Client: Which residue stands out at this site?

Consultant: A methionine on one of the target's helices, surrounded by an isoleucine and several phenylalanines from the starting binder. The target is an RNA-binding protein from Sulfolobaceae. Every structure and outcome here is a model's prediction, and experiments could show something different.

Client: The target sequence is: MKINQAIISVFIHETEDYNKIVNTIESFFSPLISNSKKNVTTAQGHYGNKIIILEYRFDRKSGEQFFKIILEKIETSELMLILTTIDSHIDGSKLYLRFDKQYLIAEHRLVLKEGDDVIKCIISFNTSLENIKEEIKKLVNSRIMHSKL

The starting design, a 92-residue minibinder, is: HRRRRRRRRRERERALLRELIKAFLRGFREAVEEFEEDPDADPEDVVQRVFRKVLAATPDPEALEVIREYFDFFAEFFLEALLFFLEALASV

How do they meet?

Consultant: That methionine is target M80. Binder helix 1 runs past target E114, L81, S77 and I144, while helix 3 covers M80, L83, V140 and M145. Each mutant is made from, and compared with, the best design so far, which we call the template.

Client: Does R18V+I21V+F28I strengthen the binder's hold?

Consultant: No, predicted binding gets much weaker. In helix 1, R18 forms a salt bridge with target E78 and a hydrogen bond to the L112 backbone, I21 touches target M80, and F28 meets I144. All three swaps shrink the side chain, but the mutant has no reliable placement, so its contacts cannot be read.

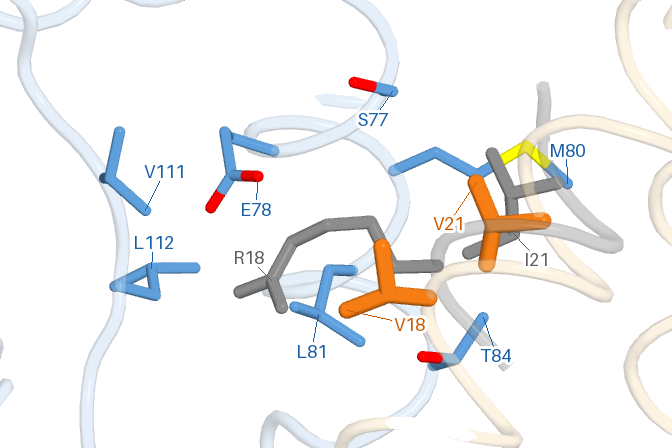
Binder swaps I21V and R18V near target S77, E78, M80, L81 and L112, with old side chains gray, new ones orange and target residues blue. These views use one predicted model apiece and draw its polar contacts as dashes; the description keeps to bonds found in a majority of the models.

Client: Is R18P+F73Y expected to enhance or reduce affinity?

Consultant: It is expected to reduce it sharply, and the docking is uncertain. Proline cannot make R18's polar contacts and may disrupt helix 1. Tyrosine adds a hydroxyl where F73, in helix 3, lies against target M80, L83 and T84. Either could be costly.

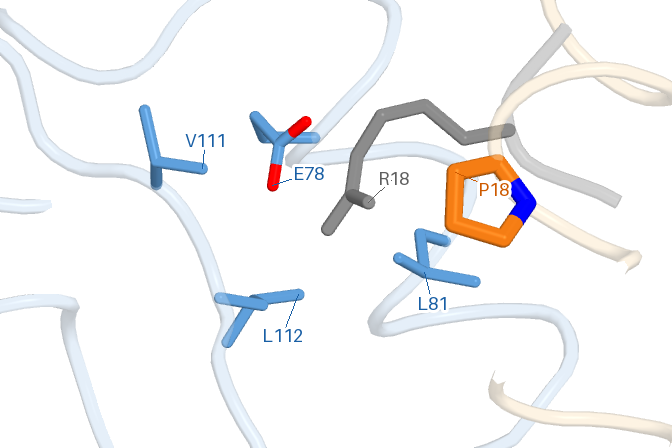
Binder swap R18P near target E78, L81 and L112.

Client: Does R29E+V32Q+A81V+F84D have better affinity than the template?

Consultant: Yes, its predicted affinity is better, and it becomes the template. In helix 1, E29 exchanges the arginine's hydrogen bond to target S147 for contact with K148, and Q32 just reaches the target. In helix 3, V81 settles against target N141, I144 and M145, which alanine at most grazed. D84 gives up phenylalanine's contact with target M145 and hydrogen-bonds to N141. The set plausibly suits this partly polar surface, though no swap is isolated.

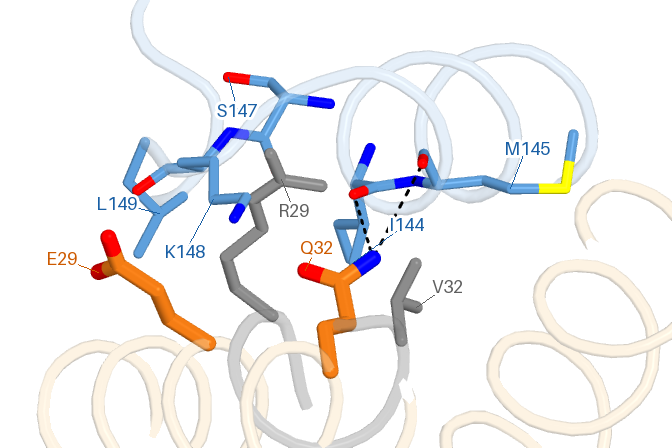
Binder swaps R29E and V32Q near target I144, M145, S147 and K148.

Client: Does E11L+R14N+Y70P+V81T tighten the grip?

Consultant: No, modelled binding gets weaker. L11 still touches target E114, but N14 replaces arginine's salt bridge there with a hydrogen bond and loses L81. T81 hydrogen-bonds to target N141 while losing M145, and binder E80's salt bridge to K137 disappears. Y70 hardly meets the target, but proline there may strain helix 3.

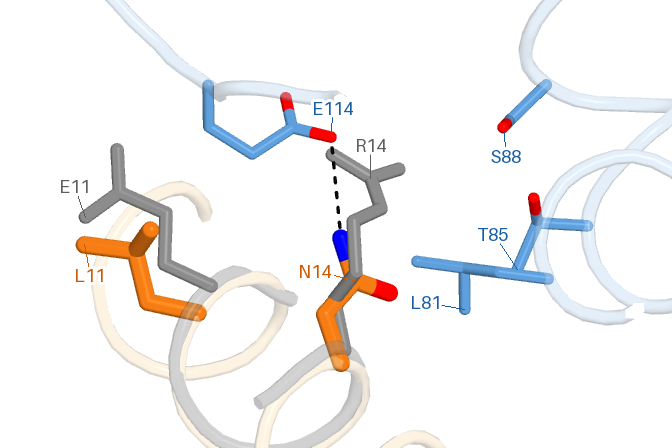
Binder swaps R14N and E11L near target L81 and E114.

Client: Is E36R+V92Q likely to be enhancing or reducing?

Consultant: It is expected to be enhancing, so both swaps join the template. E36 only brushes target K148, whereas R36 reaches from helix 1 to hydrogen-bond with its backbone. Q92, at the binder's tip, makes faint contact with target L149, and binder E11 hydrogen-bonds to the E114 backbone. Arginine's reach is a plausible explanation, but the swaps arrive together.

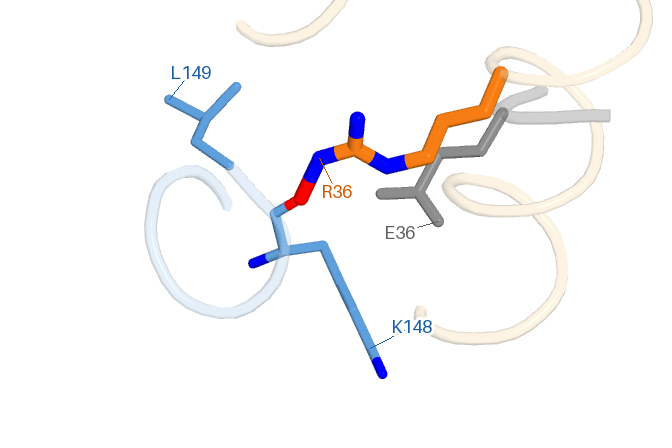
Binder swap E36R near target K148 and L149.

Client: Does R14L+Q32M+F77L+V81A beat the template's affinity?

Consultant: No, predicted affinity is about equal, and the template stays. L14 trades the salt bridge to target E114 for contact with L112 and K113. M32 cannot make the hydrogen bonds that Q32 now forms with the target's I144 and M145 backbone, and the smaller L77 and A81 cover less surface. Binder R7 gains a salt bridge to D116, so gains and losses may cancel.

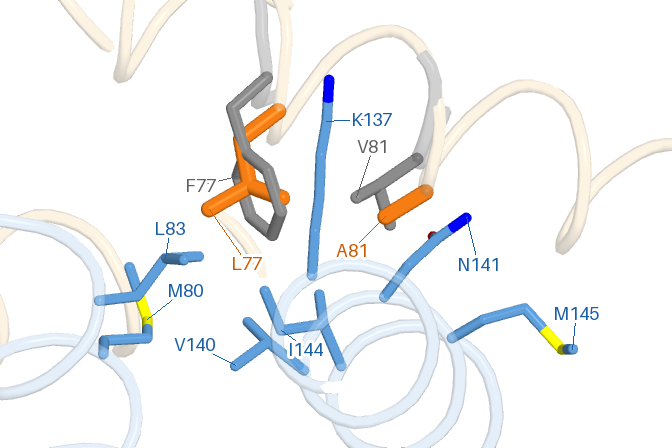
Binder swaps F77L and V81A near target M80, K137, V140, N141, I144 and M145.

Client: Does Y70L+F78Y+V81F strengthen binding?

Consultant: No, computed binding gets far weaker. L70 gains contact with target T84, but Y78 loses phenylalanine's contact with M80. F81 retains only M145 of valine's target partners, and the hydrogen bonds from binder Q32 to M145 and D84 to N141 vanish. The added bulk may keep helix 3 from seating closely.

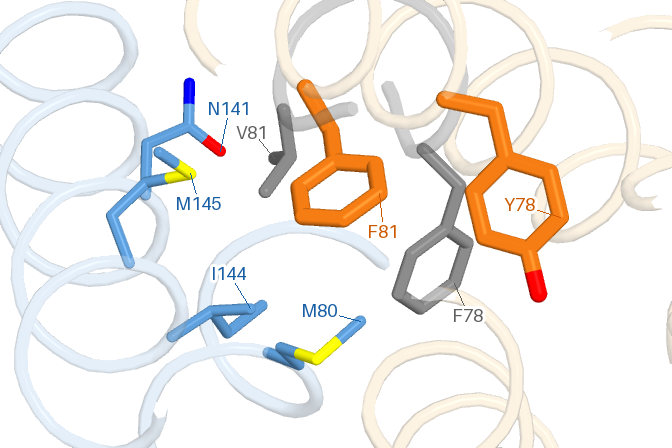
Binder swaps V81F and F78Y near target M80, N141, I144 and M145.

Client: Which way is R18I+F77Y expected to move affinity?

Consultant: The predicted reduction is large. Y77 keeps phenylalanine's contacts and adds a hydrogen bond to target N141. I18 still touches target E78 but loses the salt bridge and the bond to the L112 backbone, while binder E11 and R14 lose their polar links to E114. That depleted polar network is the likelier cause.

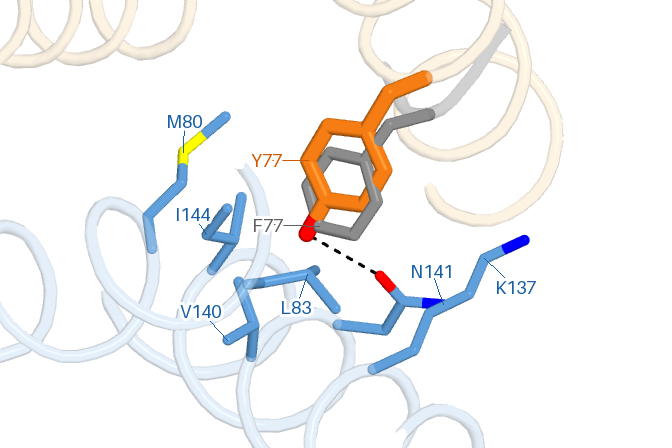
Binder swap F77Y near target M80, K137, V140, N141 and I144.

Client: Does I21M+A88I give better affinity than the template?

Consultant: No, predicted affinity is much poorer. M21 keeps target S77 and M80 but shifts from L81 to T84. I88, in helix 3, presses against target M145, which alanine only skims. Binder E11 and Q32 lose hydrogen bonds to the E114 and M145 backbones, suggesting that the new shapes disturb the fit.

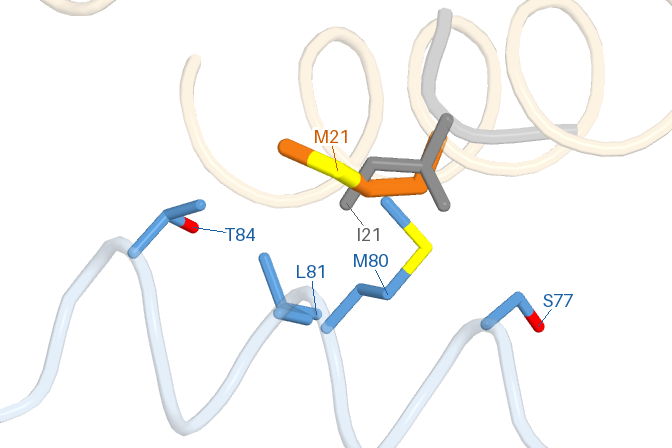
Binder swap I21M near target S77, M80, L81 and T84.

Client: Does L17G+R18I+F77Y make the binder hold on harder?

Consultant: No, predicted binding is far weaker. R18I+F77Y already fares badly, and with L17G added there is no longer a trustworthy bound arrangement. Glycine removes the leucine that rests on target L81 and probably loosens helix 1.

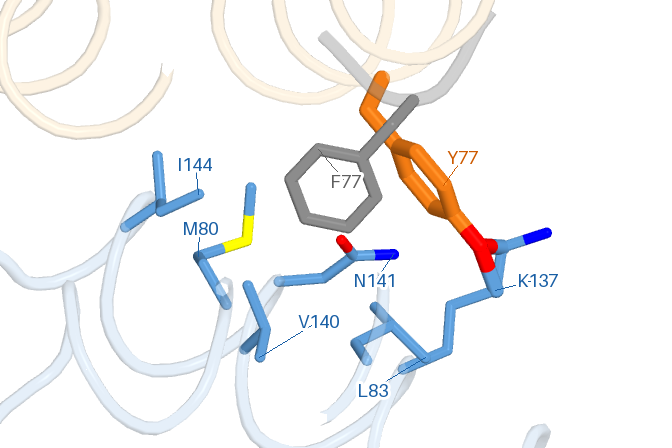
Binder swap F77Y near target M80, L83, V140 and N141.

Client: Should R14E+L25A+R36W+Q92F enhance or reduce affinity?

Consultant: A steep reduction is expected, with no dependable docking. E14 would put a negative charge near target E114, A25 would shrink the side chain spanning T76, S77 and I144, and W36 might lose arginine's bond to K148. Q92 is peripheral. These are chemical suspicions only.

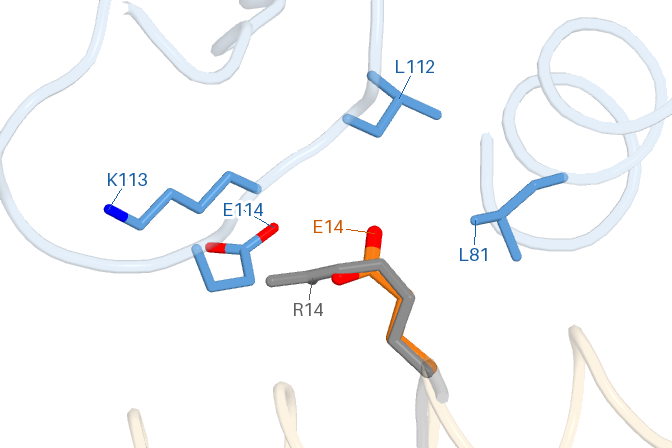
Binder swap R14E near target L81, L112, K113 and E114.

Client: Does L25R+E29D+F73A improve on the template's affinity?

Consultant: No, modelled affinity is much poorer, even though R25 hydrogen-bonds to target S77 and D29 forms a salt bridge with K148. R25 loses leucine's contacts with target T76 and I144, A73 nearly leaves the surface at L83 and T84, and binder Q32 loses its backbone bonds. The new polar contacts apparently cannot repay those losses.

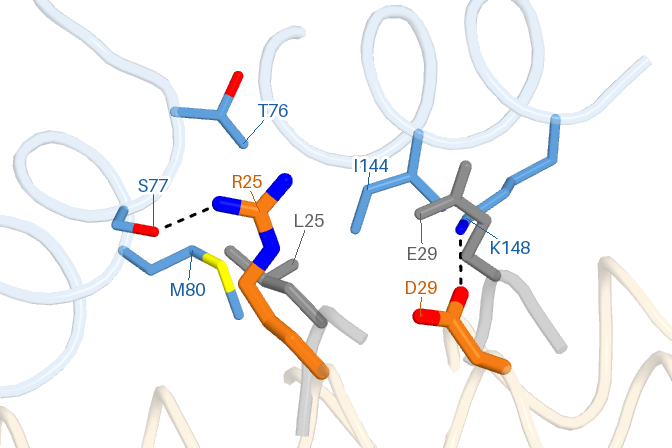
Binder swaps L25R and E29D near target T76, S77, M80, I144 and K148.

Client: Does L17E+R36W+V81L+A88L strengthen the hold?

Consultant: No, predicted binding falls a long way, and the binder's position is unresolved. E17 would set a charge against nonpolar target L81, and W36 replaces the arginine bonded to K148. The larger leucines at binder 81 and 88 might crowd target M145. No single culprit can be identified.

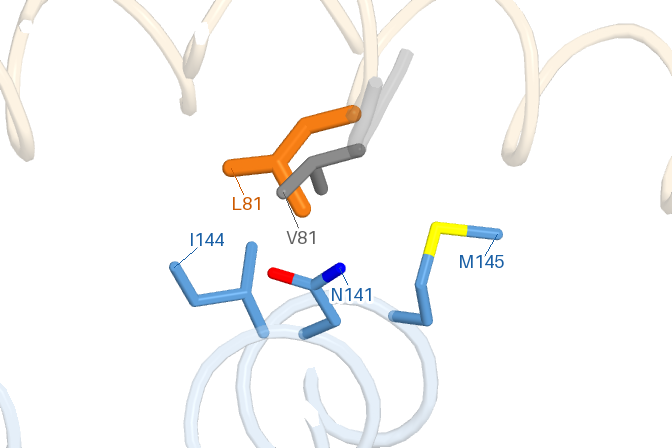
Binder swap V81L near target N141, I144 and M145.

Client: Is L17F+L25V+F28I+F85L expected to be enhancing or reducing?

Consultant: It is expected to be strongly reducing, with no credible placement to explain why. The old side chains meet target L81, T76, I144 and M145, among others. All the replacements are nonpolar, so shape probably matters as well as hydrophobicity, either for the interface or for the binder's fold.

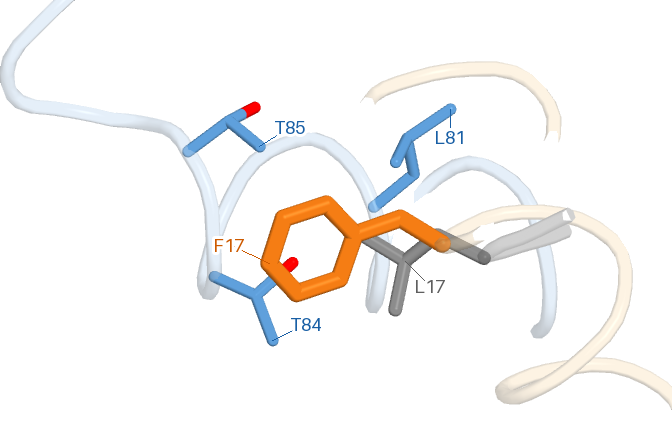
Binder swap L17F near target L81, T84 and T85.

Client: Does R18H+V81S offer better affinity than the template?

Consultant: No, computed affinity is about equal, so the template stays. H18 loses the salt bridge to target E78 and the bond to L112, but still touches E78 and L81 and hydrogen-bonds to S77. S81 trades valine's packing for a hydrogen bond to target N141. These polar contacts may compensate, so arginine is apparently not indispensable at binder 18.

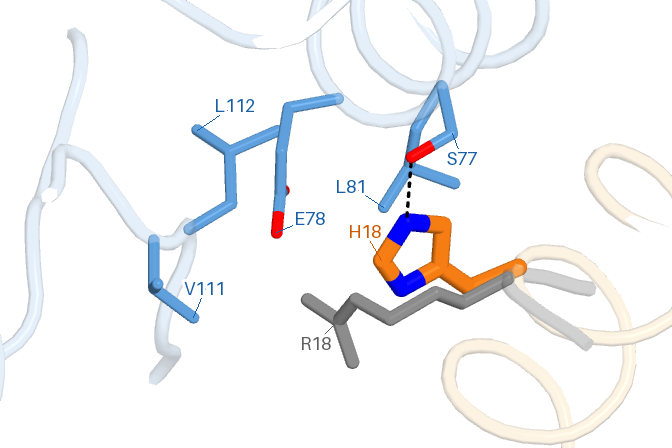
Binder swap R18H near target S77, E78, L81 and L112.

Client: Does R7E+R14L+L25M strengthen binding?

Consultant: Yes, predicted binding is stronger, and this becomes the template. L14 gives up the salt bridge to target E114 and nestles against L81, L112 and K113. M25 keeps leucine's target partners. E7 loses arginine's contact with target G115 and sits near the like-charged D116, which does not explain a gain. Leucine's packing may help, but R14L also appears in the earlier mutant that merely ties.

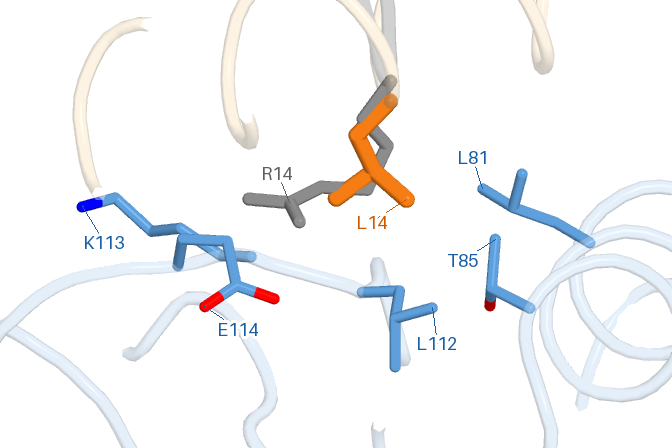
Binder swap R14L near target L81, L112, K113 and E114.

Client: Is R36K+D84F expected to raise or lower affinity?

Consultant: It is expected to lower it greatly. K36 keeps the hydrogen bond to target K148's backbone. F84 returns to target M145 but loses aspartate's bond to N141, and binder Q32's bond to the I144 backbone goes too. This points toward D84F, although lysine may contribute.

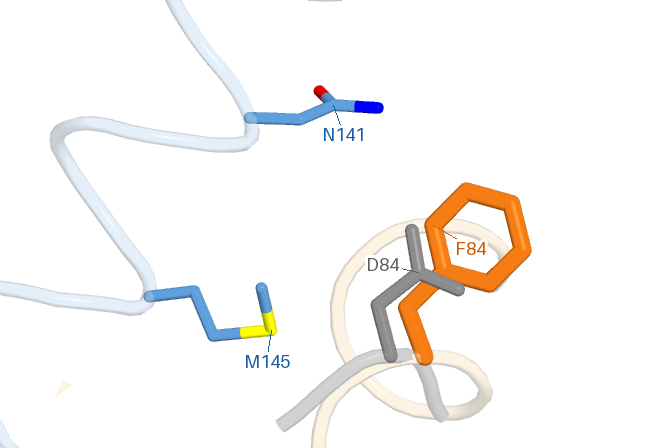
Binder swap D84F near target N141 and M145.

Client: Which design is best overall?

Consultant: The one carrying R7E+R14L+L25M+R29E+V32Q+E36R+A81V+F84D+V92Q. It is predicted to bind far better than the start, with a confidently modelled interface.

Its sequence is: HRRRRRERRRERELALLRELIKAFMRGFEEAQEEFREDPDADPEDVVQRVFRKVLAATPDPEALEVIREYFDFFAEFFLEVLLDFLEALASQ

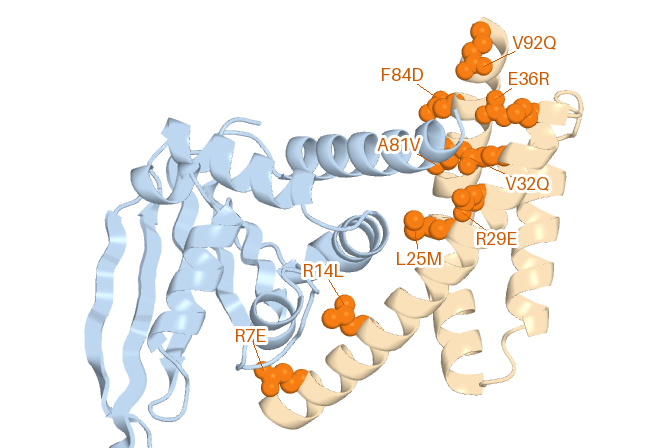
The whole final complex, with the target pale blue, the binder pale orange and side chains that differ from the start as orange spheres.

Client: What does this target want from a binder?

Consultant: The predictions favor a closely fitted nonpolar center with polar edges. Binder L14, L17 and I21 cover target L81. I21 and the phenylalanines at 73, 74, 77 and 78 surround target M80. Leucine or methionine at binder 25 spans target T76, S77 and I144, while V81 and F85 meet M145.

At the edges, they favor a side chain at binder 18 that can hydrogen-bond, with arginine pairing with target E78. Binder R10 and E11 engage target E114, E80 pairs with K137, and D84 bonds to N141. Binder Q32 and R36 bond to the target's backbone near its C-terminus, with E29 and E33 beside K148.

They disfavor proline or glycine in the binding helices, nonpolar residues at binder 18, charges at 17 or 25, extra bulk at 81 or 88, and phenylalanine at 84. Since every mutant combines swaps, these are tendencies rather than rules for single positions.